# Editing a nanobody against a Cuspidothrix ASCH domain

A phenylalanine on a strand of the ASCH domain-containing protein from Cuspidothrix issatschenkoi marked this binding site. It formed a hydrophobic patch with residues of a nearby helix, and charged side chains lay around the rim. Every structure and outcome here was computed, so a prediction of the interface, rather than an assay, decided how each candidate fared.

Target sequence: MPENILILSIKPKYAEMILSGQKKVELRRVRTRLKDGDLVLVYVSSPTKALVATFEVDNIIQNEIQAKPKDINDFWKVIKNIAGISCNEYKTYYDTASTIVAIFIKNVNKLHNPIELETLRDKIPRFHPPQSYRYLKHNEFQLFESLIQDKSLISSNKK

Starting nanobody: QVQLVESGGGLVQAGGSLRLSCAASGRIRSMPIVGWFRQAPGKERDIVAAIALKFDDTYYADSVKGRFTISRDNAKNTVYLQMNSLKPEDTAVYYCNAYPLGGSPFGGGNSWGQGTQVTVSS

Numbering runs sequentially along each chain and follows no antibody scheme. That phenylalanine, target Phe104, lay against Pro32 and Ile33 of the binder's CDR1 loop. CDR2 reached target Val78 and Ile82, while CDR3 covered target Phe75. All edits were to the binder, and each candidate was built on and compared with the baseline, the best design up to that point.

## 1. Tyr59→Gly, Phe106→Tyr and Gly107→Tyr

In CDR2, Tyr59 rested against target Lys77. In CDR3, Phe106 sat among target Asn63, Ile72, Phe75 and Ile100, and Gly107 grazed target Asp71. The candidate scored far below the baseline.

It could not be placed on the target with confidence. Losing the ring at 59, pushing a hydroxyl into a mostly nonpolar pocket or crowding the loop at 107 might each have hurt.

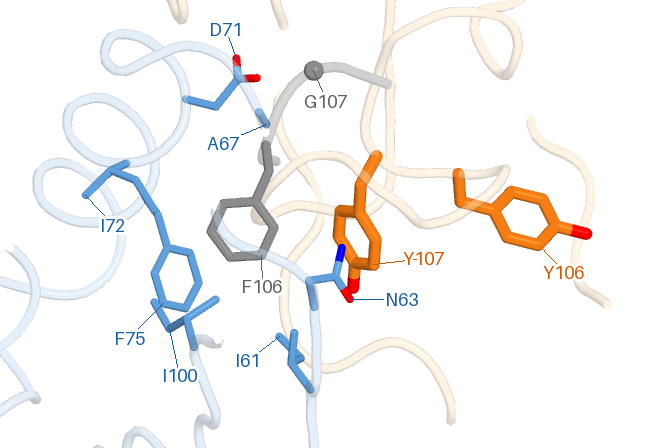
Phe106→Tyr and Gly107→Tyr overlaid on the earlier pose near target Asp71, Ile72 and Phe75, with old side chains gray, new ones orange and target residues blue. Here and below, any dashes link polar atoms that lie close in one sampled model; the text counts only contacts that most of the models share.

## 2. Gly108→Ser

Gly108 in CDR3 had no lasting contact with the target. Serine was predicted to be tolerated, and the baseline stayed as it was.

The new side chain found no steady partner either, which probably explained why a small polar addition mattered so little.

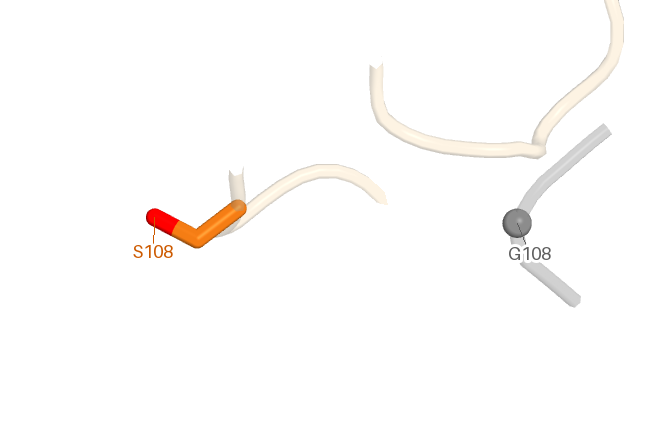
Gly108→Ser, with the old binder overlaid on the new pose and no target residue near enough to draw.

## 3. Ser30→Pro, Ala50→Asp and Asp57→Asn

The backbone of CDR1's Ser30 hydrogen-bonded to target Asn59. In CDR2, Ala50 lay against target Val78, and Asp57 against target Ile82. Together the edits were predicted to be severely damaging.

No reliable pose emerged. A carboxylate beside a valine would be costly to bury, and proline could have disturbed the backbone bond, but no single edit could be blamed.

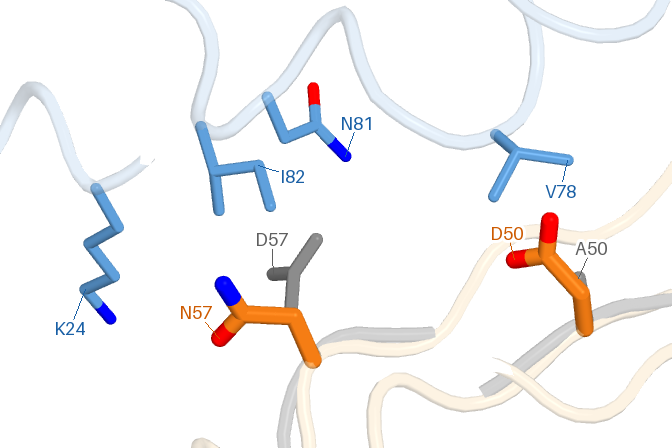
Asp57→Asn and Ala50→Asp overlaid on the earlier pose near target Val78, Asn81 and Ile82.

## 4. Ala52→Val and Leu101→Lys

Ala52 in CDR2 only brushed target Ile82, and Leu101 in CDR3 had no consistent partner. This pair scored far above the starting design and became the baseline.

Val52 packed against both Ile82 and Phe104 of the target, while Lys101 made no steady contact. Valine's two extra methyl groups plausibly filled a gap over the hydrophobic patch, although the edits were never tested apart.

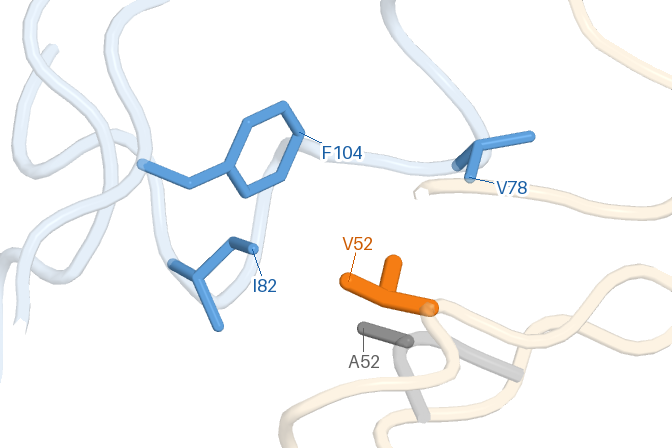
Ala52→Val beside target Val78, Ile82 and Phe104.

## 5. Phe106→Leu

In the new baseline, Phe106 of CDR3 had left its original pocket and leaned on target Val78. Leucine scored about level and was not kept.

Leu106 held no stable contact, suggesting that the ring's contact with target Val78 had contributed little in this pose.

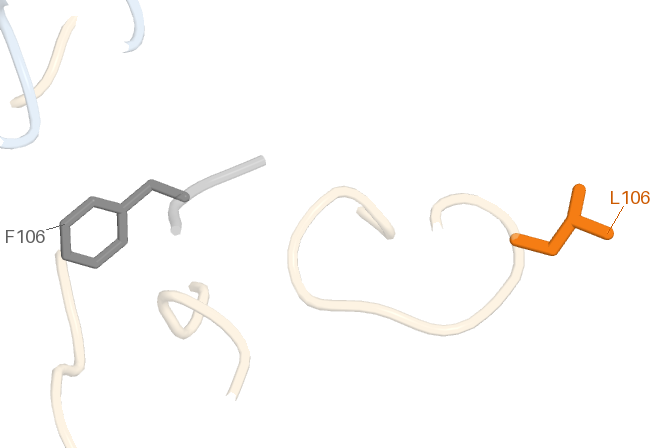
Phe106→Leu, with the old binder superimposed on the new pose and no target residue within drawing range.

## 6. Lys54→Arg

Lys54 in CDR2 lay against target Asp58 and formed a salt bridge with it. Arginine was predicted to be advantageous and was carried forward.

Arg54 kept both interactions, despite lying near the like charge of target Lys106. Elsewhere, binder Phe106 lost touch with target Val78. Arginine's broad guanidinium group may have paired better with the carboxylate, but the contacts alone did not explain the gain.

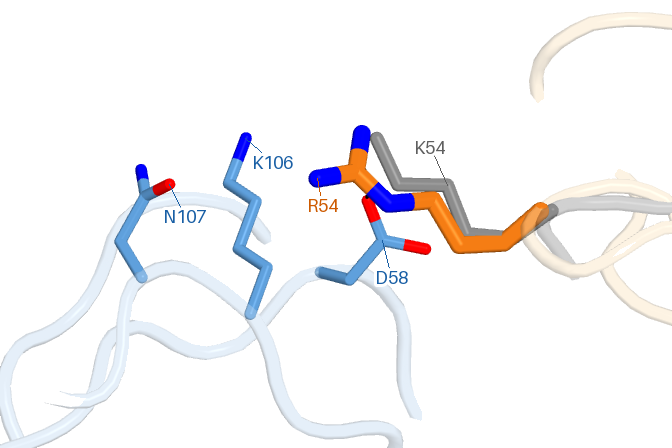
Lys54→Arg with target Asp58, Lys106 and Asn107.

## 7. Arg29→Tyr and Tyr59→Arg

Arg29 in CDR1 had no regular target contact, whereas Tyr59 lay along target Lys77. The result fell far below the baseline.

The modelled pose was too uncertain to read contacts from. Putting arginine beside a target lysine could have caused repulsion, though a cost from the edit at 29 could not be excluded.

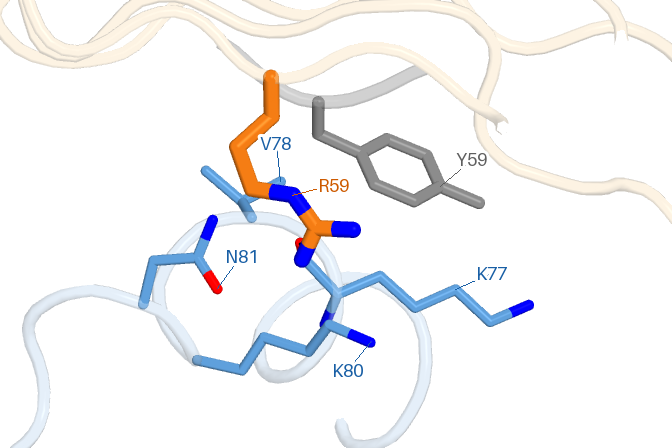
Tyr59→Arg near target Lys77, Val78, Lys80 and Asn81.

## 8. Tyr59→Asn

Here Tyr59, the CDR2 neighbor of target Lys77, was changed alone. The edit was predicted to be damaging.

Asn59 hydrogen-bonded to target Asn81 and to the backbone of target Lys77 and Val78, and it packed against target Lys77 and Lys80. In CDR3, a bond to target Asn63 passed from the Gly103 backbone to Ser104. Polar groups must shed water to form such bonds, so the new ones probably did not repay the loss of a broad aromatic face.

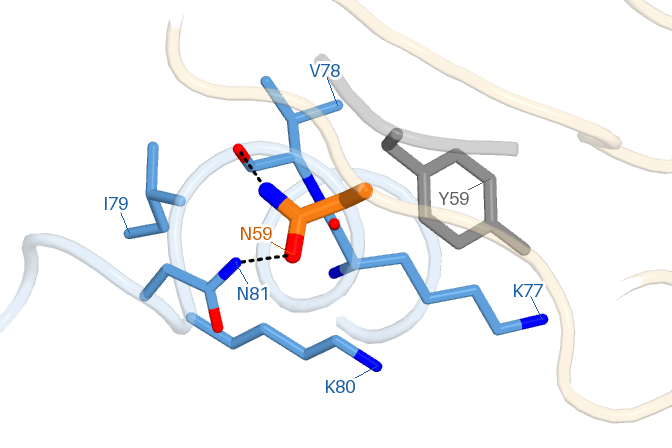
Tyr59→Asn alongside the target stretch from Lys77 to Asn81.

## 9. Pro105→Phe

Pro105 in CDR3 had no persistent target contact in this baseline. With phenylalanine there, the candidate scored about the same, so proline stayed.

Phe105 settled among target Asn63, Asp71, Ile72, Phe75 and Ile100, largely the pocket that binder Phe106 had first occupied. These contacts did not explain the flat result. Giving up proline's rigidity may have offset the added packing.

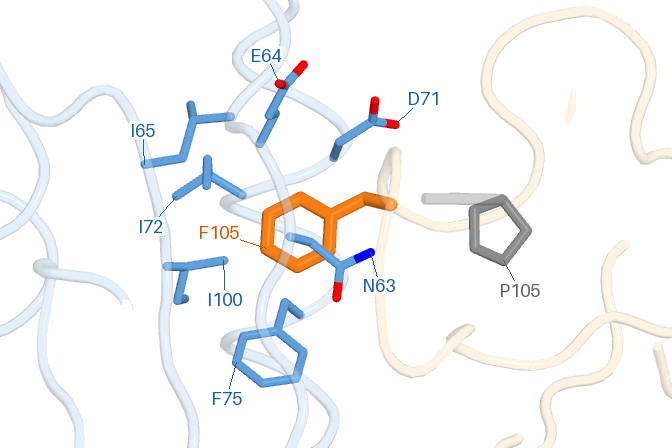
Pro105→Phe near target Asn63, Ile72, Phe75 and Ile100, with the old binder overlaid on the new pose.

## 10. Asp57→Gln and Tyr99→Phe

Asp57 in CDR2 touched target Ile82, and Tyr99 in CDR3 rested on target Phe75. The pair was predicted to be tolerated, leaving the baseline unchanged.

Gln57 still met target Ile82, while Phe99 contacted target Phe75 and Val78. Neither the charge at 57 nor the hydroxyl at 99 seemed essential while that packing survived.

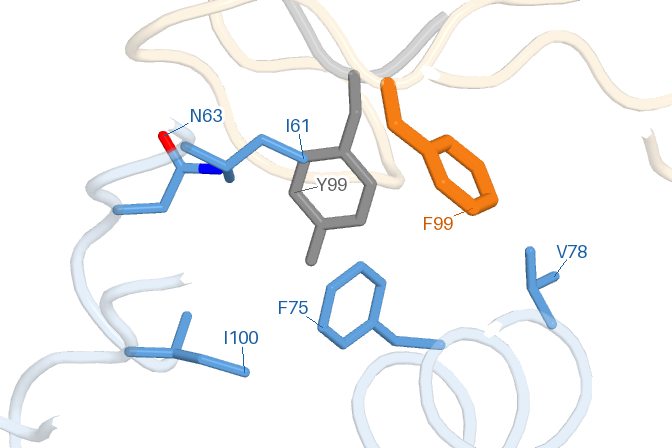
Tyr99→Phe among target Ile61, Phe75 and Val78.

## 11. Asp57→Asn, Tyr59→Ala and Tyr99→Gln

The three original residues lay against target Ile82, Lys77 and Phe75, respectively. Their joint replacement scored below the baseline.

Asn57 stayed on target Ile82 and hydrogen-bonded to the backbone of target Val78, but Ala59 only skimmed target Lys77 and Val78. Gln99 met target Ile61 instead of Phe75, and binder Phe106 regained target Val78. Removing two aromatic rings from the target helix was the likeliest cost.

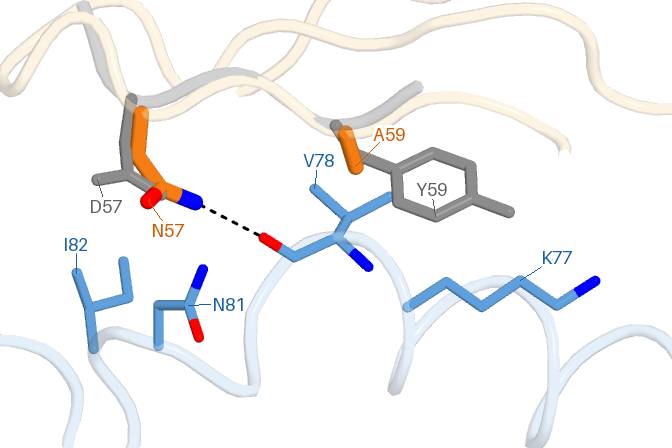
Asp57→Asn and Tyr59→Ala facing target Lys77, Val78, Asn81 and Ile82.

## 12. Pro100→Gly

Pro100 in CDR3 made only glancing contact with target Asn63. Glycine scored above the baseline and was adopted.

Gly100 itself just brushed target Ile61 and Asn63, but other contacts shifted. Target Asn63 lost its bond to the binder's Gly103 backbone, gaining a hydrogen bond from Ser104 and packing from Phe106. Framework Glu44 also came against target Lys70. A more flexible backbone probably let CDR3 seat itself better.

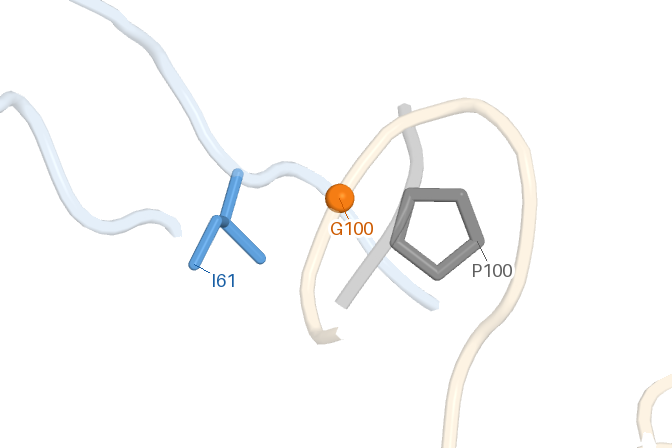
Pro100→Gly next to target Ile61.

## 13. Met31→Leu, Asp57→Val and Gly108→Ser

All three positions touched the target lightly: Met31 at target Asn59, Asp57 at target Val78, Asn81 and Ile82, and Gly108 at target Gln66. The combination was predicted to be advantageous, and all three edits entered the baseline.

Contacts remained faint and did not account for the gain. Leu31 and Ser108 kept the same neighbors, and Val57 grazed target Val78 and Ile82. Removing a charge beside those nonpolar residues may have helped. Ser108 had been neutral alone on the starting design, but the other two edits were not isolated.

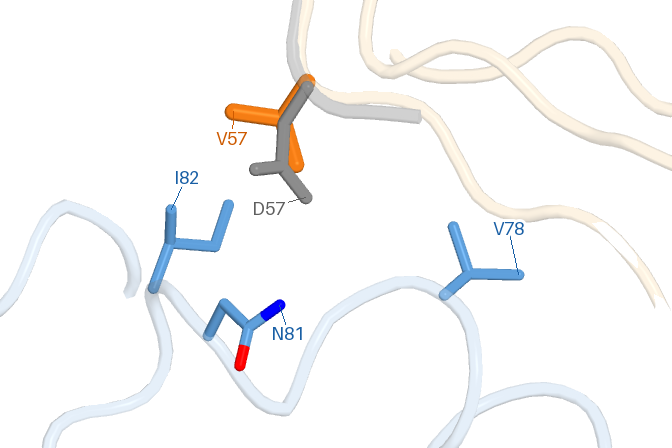
Asp57→Val by target Val78, Asn81 and Ile82.

## 14. Tyr59→Gln and Tyr99→Val

Tyr59 still lay on target Lys77, and Tyr99 now spanned target Ile61 and Phe75. This candidate scored far below the baseline.

Gln59 reached target Lys77, Val78 and Lys80, while Val99 retained only target Phe75. Binder Ile33 lost target Phe75, binder Ile47 lost target Asp74, and the bond to target Asn63 moved from Ser104 to the Gly100 backbone. The tyrosines may therefore have supported packing beyond their own contacts.

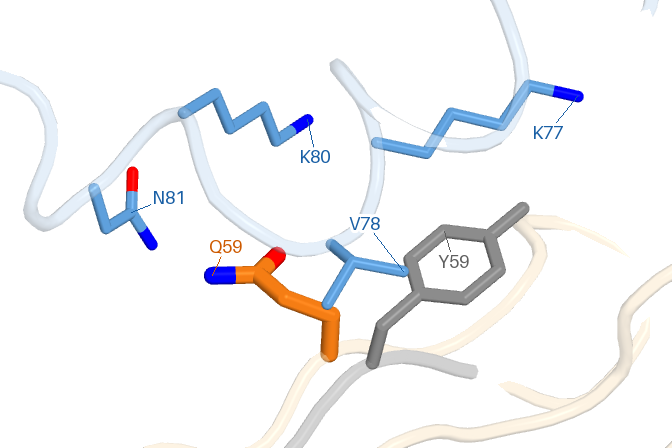
Tyr59→Gln with target Lys77, Val78, Lys80 and Asn81.

## 15. Ala50→Leu

The methyl group of Ala50 in CDR2 sat against target Val78. Leucine there was predicted to be damaging.

Leu50 gained no partner beyond that valine. Meanwhile, binder Glu44 parted from target Lys70, and binder Tyr99 from target Ile61. The space was probably already full, so extra bulk shifted the binder.

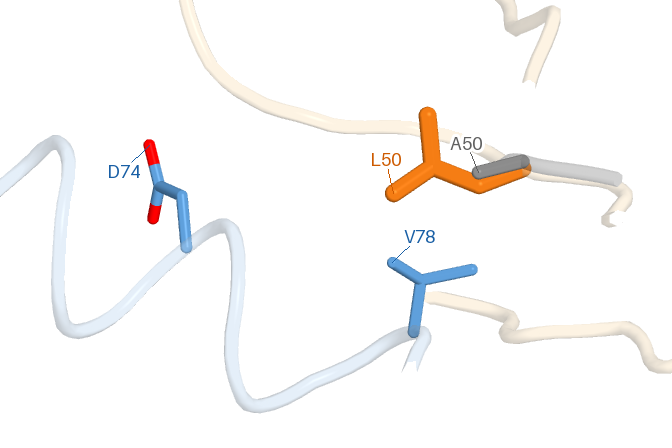
Ala50→Leu opposite target Asp74 and Val78.

## 16. Phe55→Asn

Phe55 in CDR2 packed against target Lys24 and Ile82. Asparagine left the candidate scoring far below the baseline.

Asn55 scarcely reached either residue, and binder Val52 lost its contact with target Phe104. The ring likely both covered this edge of the patch and held CDR2 in position, which a small polar amide could not do.

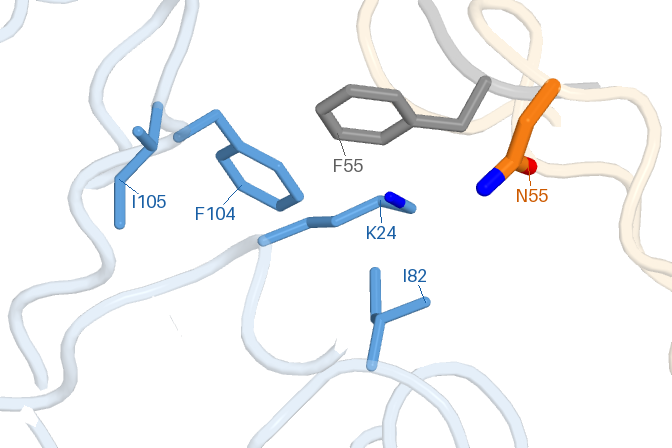
Phe55→Asn near target Lys24, Ile82 and Phe104.

## The resulting design and what the target favored

Candidate 13 was the best overall, scoring far above the start with a confidently predicted interface. It carried Met31→Leu, Ala52→Val, Lys54→Arg, Asp57→Val, Pro100→Gly, Leu101→Lys and Gly108→Ser.

Final nanobody: QVQLVESGGGLVQAGGSLRLSCAASGRIRSLPIVGWFRQAPGKERDIVAAIVLRFDVTYYADSVKGRFTISRDNAKNTVYLQMNSLKPEDTAVYYCNAYGKGGSPFGSGNSWGQGTQVTVSS

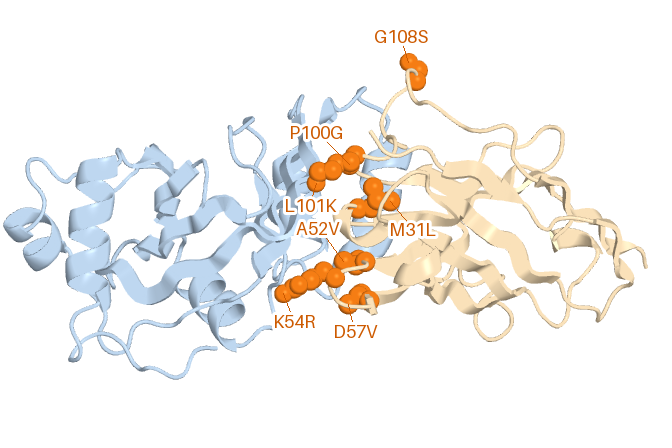
The whole final complex, with the target pale blue, the binder pale orange and side chains that differ from the start as orange spheres.

The predictions favored closely fitted nonpolar cover over target Phe75, Val78, Ile82 and Phe104. On the binder, that meant Pro32 and Ile33, a small alanine at 50, probably valine at 52, and aromatic rings at 55 and 59. A ring also seemed preferred at 99, although that position was never edited alone.

At the rim, arginine was favored over lysine at 54, facing target Asp58. The final model also had salt bridges from binder Asp46 to target Lys70 and from binder Lys101 to target Asp36, neither tested separately. CDR3 did better with glycine at 100, and its Phe106 ended up back beside target Ile72, Phe75 and Ile100.

The predictions argued against bulk at 50, and possibly charge there too, and against trading the rings at 55 and 59 for small or polar side chains, even when the replacement at 59 offered new hydrogen bonds.